Mutating a helical minibinder against MntR

The target is MntR, a manganese-responsive helix-turn-helix transcriptional regulator from Bacillota.

Target sequence: MPTPSMEDYIEQIFILINKKGYARVSDIAEALSVHPSSVTKMVQKLDRDEYLVYERYRGLMLTSKGKKIGKRLVERHTLLEEFLRVIGVKEEHIYEDVEGIEHHLSWDSIDRIADLVDYFNEKPERAEALRALQQKPAE

The site is a helical surface running from Phe14, Ile15 and Asn18 of MntR, across its stretch from Lys71 to Arg85, to its C-terminal region around Asn121 and Arg131. It mixes hydrophobic patches with many charged side chains. The binder has 77 residues and meets this surface mainly with helices 1 and 3.

Starting binder: ESVEEIYATAILKRNRNSPYGKYVIEQYALGRRPSEKPTSPAAKNFQALLRSVKARSGLSSEEWDRVMARAAREVLQ

All structures and outcomes here are computed predictions, and none has been tested at the bench. Every mutation is in the binder, and each mutant is compared with the template, meaning the best design so far.

1. R14Q+P19E. Arg14, in binder helix 1, hydrogen-bonds to MntR's Thr78 and Asn121, lies against Leu79 and forms a salt bridge with Glu82. Binder Pro19, in helix 2, only grazes the target's Glu122. The double mutation severely compromises predicted affinity, and the mutant cannot be placed reliably on MntR. Glutamine lacks arginine's reach and charge, while a glutamate at 19 could repel the target's Glu122, so either change may be responsible.

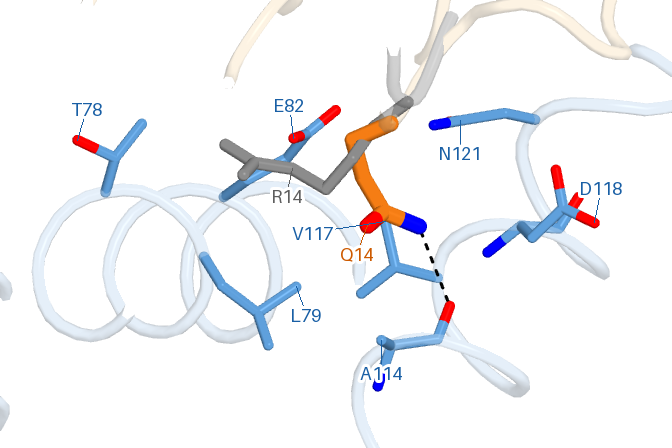
The R14Q site with MntR's Thr78, Leu79, Glu82 and Asn121, showing the old side chain in gray, the new one in orange and target residues in blue. Each close-up shows one of several predicted models, with close polar atoms joined by dashes; only those that persist from model to model count as bonds in the text.

2. P41K. Pro41, in binder helix 3, rests against the target's Glu128 and Arg131. This one is flagged for a possible affinity loss, and its binding mode is uncertain. A plausible explanation is that lysine brings a positive charge too close to MntR's Arg131.

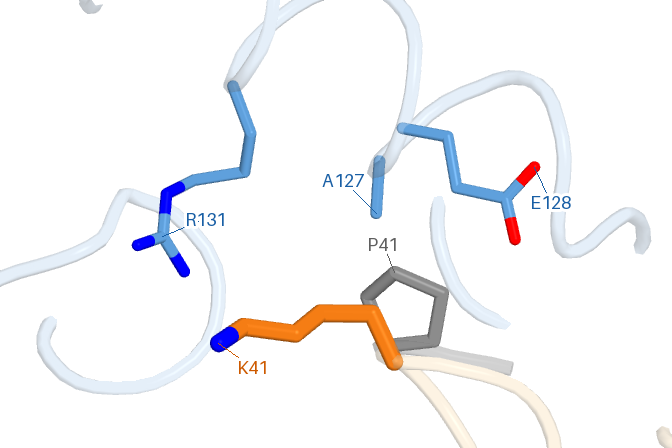
P41K beside target residues Ala127, Glu128 and Arg131.

3. P41E. The same proline, next to MntR's Glu128 and Arg131, now becomes an acid. Binding-wise, the variant is predicted to be improved. Binder Glu41 contacts the target's Ala127 and forms a salt bridge with Arg131, while binder Ala48 gains contact with MntR's Arg85. Taken with the lysine result, this suggests that negative charge suits the position. P41E enters the template.

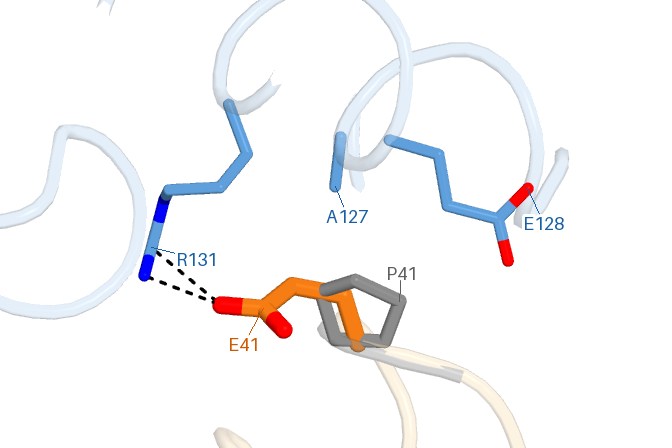
P41E beside target residues Ala127, Glu128 and Arg131.

4. E41L+A48V. Binder Glu41 touches the target's Ala127 and pairs with Arg131, and Ala48, further along helix 3, sits against MntR's Arg85. In silico, affinity declines relative to the template. Leu41 keeps both neighbors and adds a backbone hydrogen bond to the target's Glu128, but cannot form the salt bridge. Val48 still meets MntR's Arg85. The lost charge could explain the drop, as could valine's poorer fit in a helix.

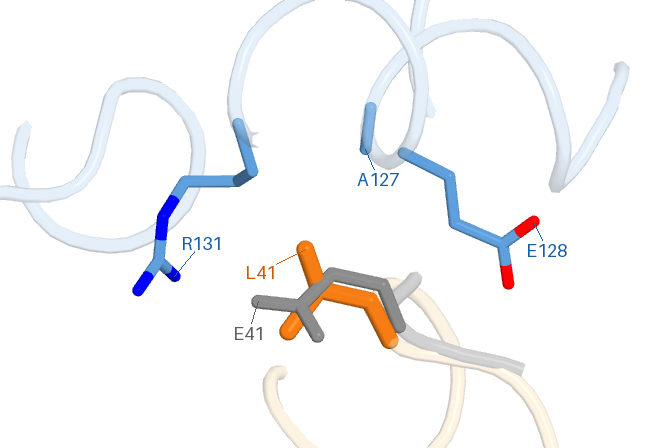
E41L with MntR's Ala127, Glu128 and Arg131.

5. N45H. Asn45, in binder helix 3, lies against the target's Arg85. For N45H, predicted binding is lower. The histidine keeps that contact and also reaches MntR's Val86, so the contacts alone do not explain the loss. The ring may simply be an awkward fit here.

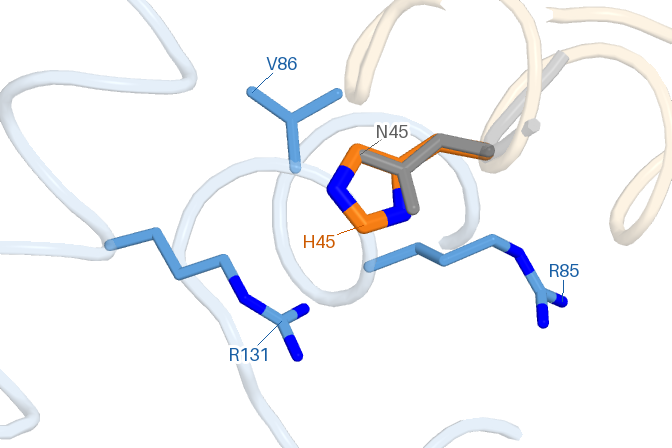
N45H with target residues Arg85, Val86 and Arg131.

6. E1A+A42V. Glu1, at the binder's N-terminus, forms a salt bridge with MntR's Lys71 and a backbone hydrogen bond to Asn18. Binder Ala42, in helix 3, brushes the target's Phe120 and Ala127. Together the mutations make modelled binding weaker. Ala1 retains only a glancing contact with MntR's Asn18, and Val42 now leans on its Asn121. The cost could come from a looser terminus or from a branched side chain crowding helix 3 against the target.

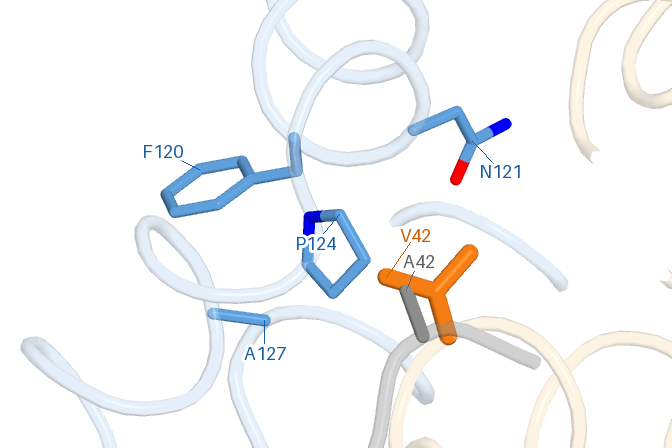
A42V with MntR's Phe120, Asn121, Pro124 and Ala127.

7. L49Y. Leu49, in binder helix 3, nestles against the target's Glu82 and Arg85. The mutation sharply compromises predicted affinity, leaving no trustworthy model of the complex. Leucine probably fits against the aliphatic stems of these charged side chains in a way that a larger, rigid aromatic ring cannot.

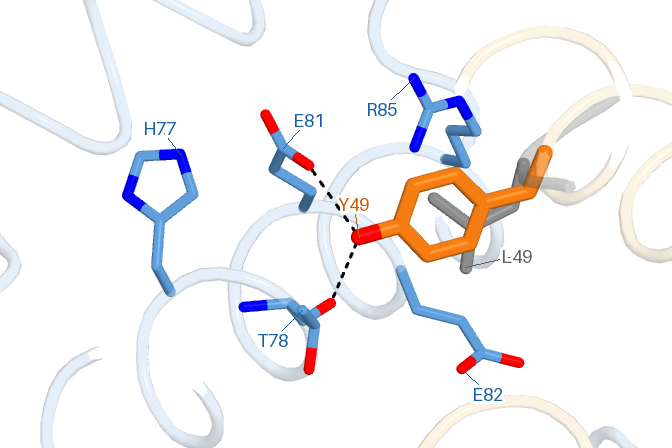
L49Y with target residues Glu81, Glu82 and Arg85.

8. V3M+L49V. Val3, in binder helix 1, sits on MntR's Phe14, Ile15 and Asn18, with a backbone hydrogen bond to the last. Binder Leu49 contacts the target's Glu82 and Arg85. The flag here is for a possible large affinity loss, with no dependable docking geometry. Valine may be too short at 49, just as tyrosine seems too bulky, but methionine at 3 could equally be at fault.

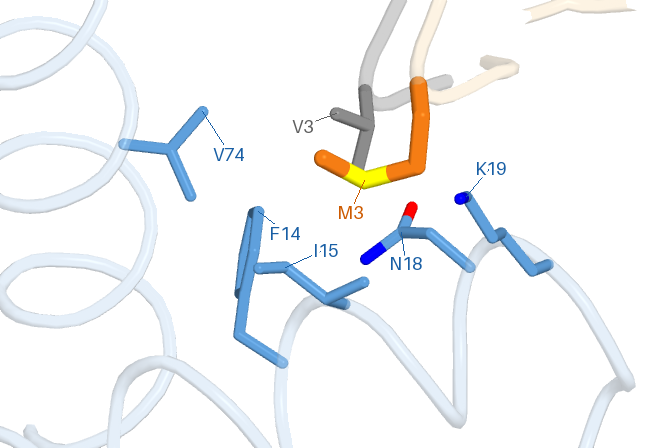
V3M with MntR's Phe14, Ile15 and Asn18.

9. R14P+E41I. Binder Arg14 engages the target's Thr78, Leu79, Glu82 and Asn121, while binder Glu41 touches Ala127 and pairs with Arg131 on MntR. In the prediction, binding is badly impaired and the binder's position is unresolved. Both side chains lose their charge, and proline is likely to distort helix 1 as well. The damage cannot be divided between them.

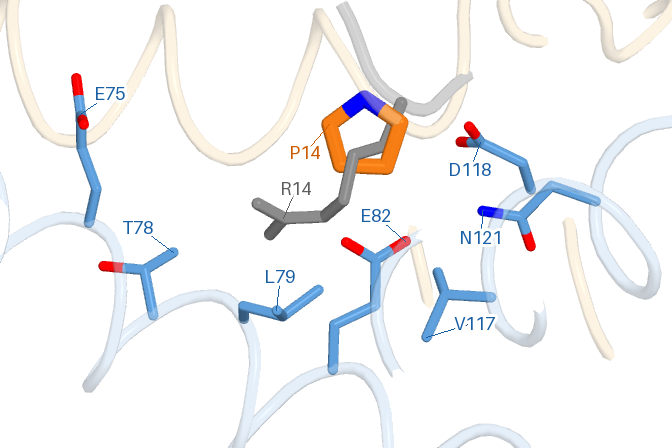
R14P with target residues Thr78, Leu79, Glu82 and Asn121.

10. V3I. Binder Val3 covers the patch formed by MntR's Phe14, Ile15 and Asn18. In silico, affinity is on par with the template. Ile3 keeps the target's Phe14 and Ile15, gives up Asn18 and reaches Lys19 and Val74. Meanwhile binder Ile6 loses touch with MntR's Val74 and Glu75. The extra methyl group seems to redistribute packing without adding to it, and the template keeps valine.

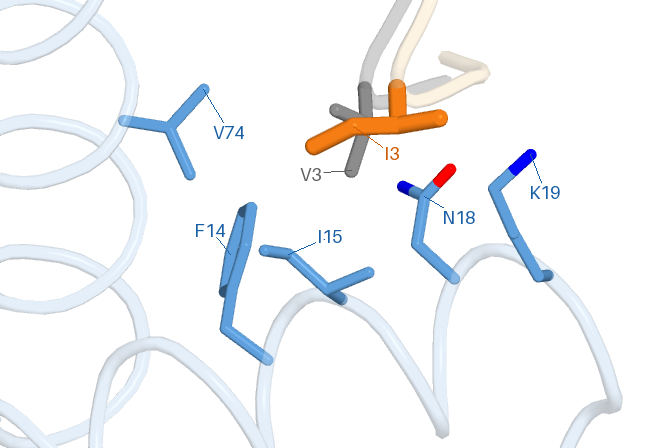
V3I with MntR's Phe14, Ile15, Asn18, Lys19 and Val74.

11. E1Q+Y7R. Binder Glu1 bonds to the target's Lys71 and Asn18, and Tyr7, in helix 1, lies across MntR's Val74 and Thr78. For this pair, predicted binding is much higher. Arg7 keeps the contact with the target's Val74 and adds a salt bridge to Glu81, whereas Gln1 only skims Asn18 and Lys71.

The rest of helix 1 adjusts too. Binder Ile11 now touches MntR's Thr78. Binder Arg14 loses its hydrogen bond to the Thr78 backbone and its salt bridge with Glu82, but reaches the target's Ala114 and Val117 and pairs with Asp118. Arginine at 7 plausibly suits this surface by offering both a hydrophobic stem and a positive tip, although neither mutation is tested alone. Both enter the template, which evidently manages without the salt bridge to MntR's Lys71.

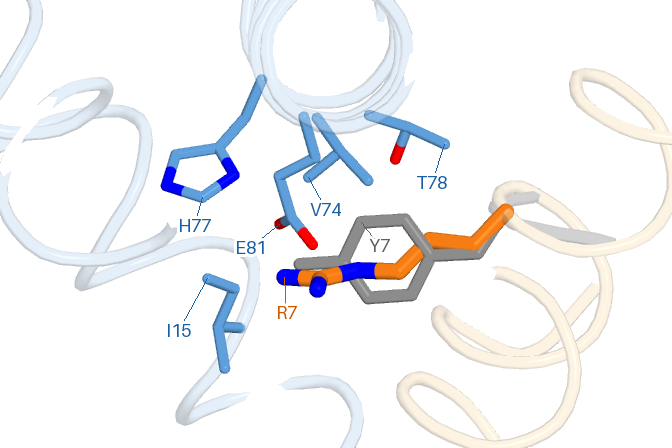
Y7R with target residues Val74, Thr78 and Glu81.

12. Q47K. Gln47, in binder helix 3, has no persistent contact with MntR. Q47K makes predicted binding no different. The lysine also stays clear of the target, so its charge presumably has little to act on. It is not carried forward.

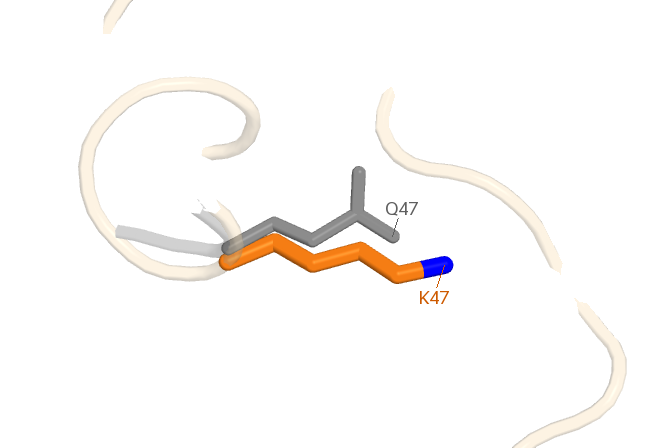
The Q47K site, with no target residue near enough to be drawn.

13. Q27A. Gln27 belongs to binder helix 2 and makes no lasting contact with the target. The mutation spares predicted affinity. Alanine is likewise out of contact and is comfortable in a helix, which probably explains the tolerance. The template stays as it is.

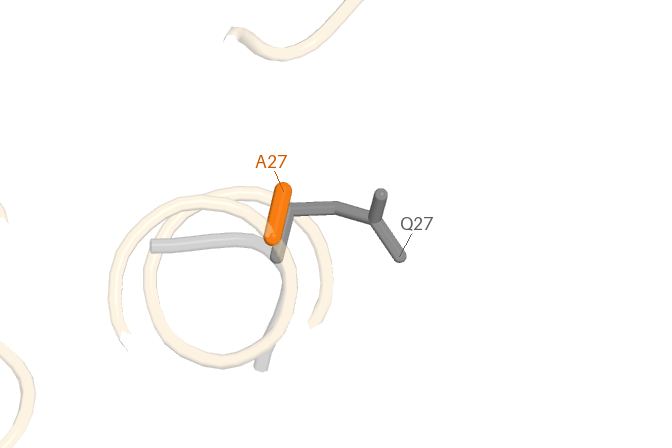
The Q27A site, without any MntR residue in drawing range.

14. R14Y+N45Q. Binder Arg14 now lies along the target's Leu79, Glu82, Ala114 and Val117, with a salt bridge to Asp118 and a backbone hydrogen bond to Asn121. Binder Asn45 touches MntR's Arg85. This pair is flagged for a possible steep loss of affinity, and no convincing complex emerges. Tyrosine cannot supply a positive charge between the target's acids, but lengthening residue 45 may also hurt, as histidine did there.

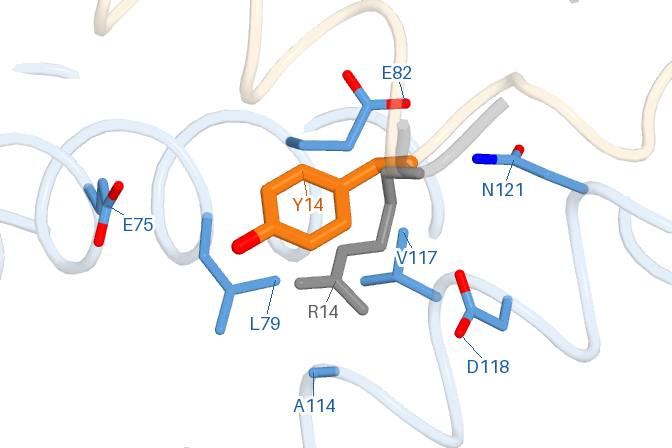
R14Y with MntR's Leu79, Glu82, Ala114, Val117, Asp118 and Asn121.

15. I6A+E41Q. Ile6, in binder helix 1, fits among the target's Phe14, Lys71, Val74 and Glu75. Binder Glu41 rests on MntR's Ala127 and Arg131, though its salt bridge is not seen in this template. Binding-wise, the variant is predicted to be heavily impaired, with no settled orientation on the target. Alanine would leave a gap in the hydrophobic packing, and glutamine removes the negative charge near MntR's Arg131. Either or both could matter.

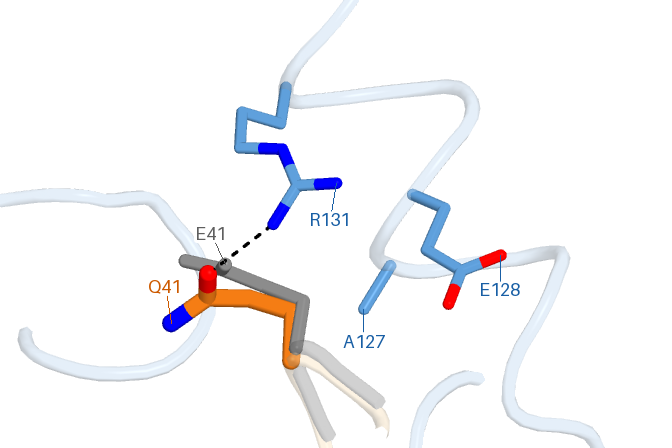
E41Q with target residues Ala127, Glu128 and Arg131.

16. V3I+S18T. Binder Val3 contacts MntR's Phe14, Ile15 and Asn18, while Ser18, in the loop after binder helix 1, lightly touches the target's Asn121 and Glu122. In silico, affinity falls below that of the template. Ile3 extends to MntR's Val74, Thr18 presses on its Asn121, and binder Ser52 gains a hydrogen bond to its Glu91. However, binder Ile6 loses the target's Glu75, and binder Arg14 loses its backbone hydrogen bond to Asn121. Since V3I alone was neutral, threonine is the likelier cause, but that comparison used an earlier template.

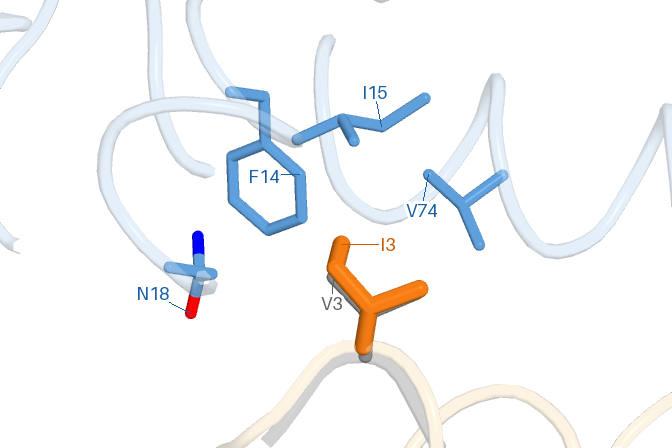
V3I with MntR's Phe14, Ile15, Asn18 and Val74.

The best design overall is mutant 11, which carries E1Q+Y7R+P41E. It is predicted to bind far better than the starting design, and its interface is modelled with confidence.

Final binder: QSVEEIRATAILKRNRNSPYGKYVIEQYALGRRPSEKPTSEAAKNFQALLRSVKARSGLSSEEWDRVMARAAREVLQ

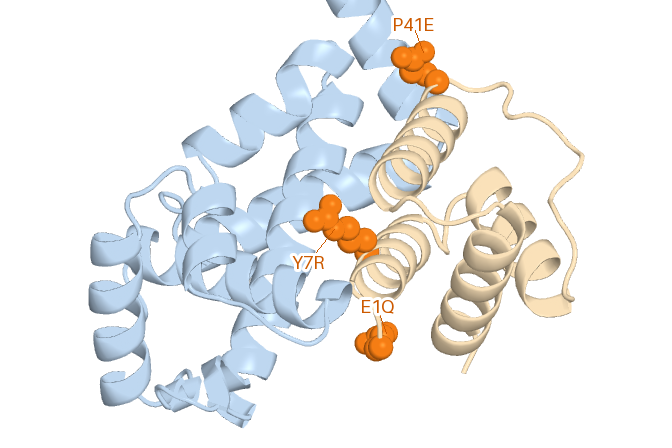
The whole final complex, with MntR in pale blue, the binder in pale orange and the side chains that differ from the start as orange spheres.

Against MntR, the predictions favor aliphatic side chains at binder positions 3 and 6, covering the target's Phe14, Ile15 and Val74. Valine or isoleucine serves at 3, with isoleucine at 6. They favor long, positive side chains along helix 1: Arg7, introduced together with Gln1, reaches the target's Glu81, and Arg14 lies between its Glu82 and Asp118. Binder Asn15 and Arg56, never varied here, add polar contacts to MntR's Glu82 and Asn121 and to its Glu81, respectively.

On helix 3, the predictions favor glutamate at 41 near the target's Arg131, and the modestly sized Asn45, Ala48 and Leu49 against its stretch from Glu81 to Arg85. They argue against lysine at 41, histidine at 45 and tyrosine at 49. Replacing Arg14, shrinking Ile6 or Leu49, neutralizing Glu41 and adding branched side chains at 18, 42 or 48 also look risky, though these were seen only in double mutants. The substitutions at 27 and 47, away from the interface, offer no predicted gain.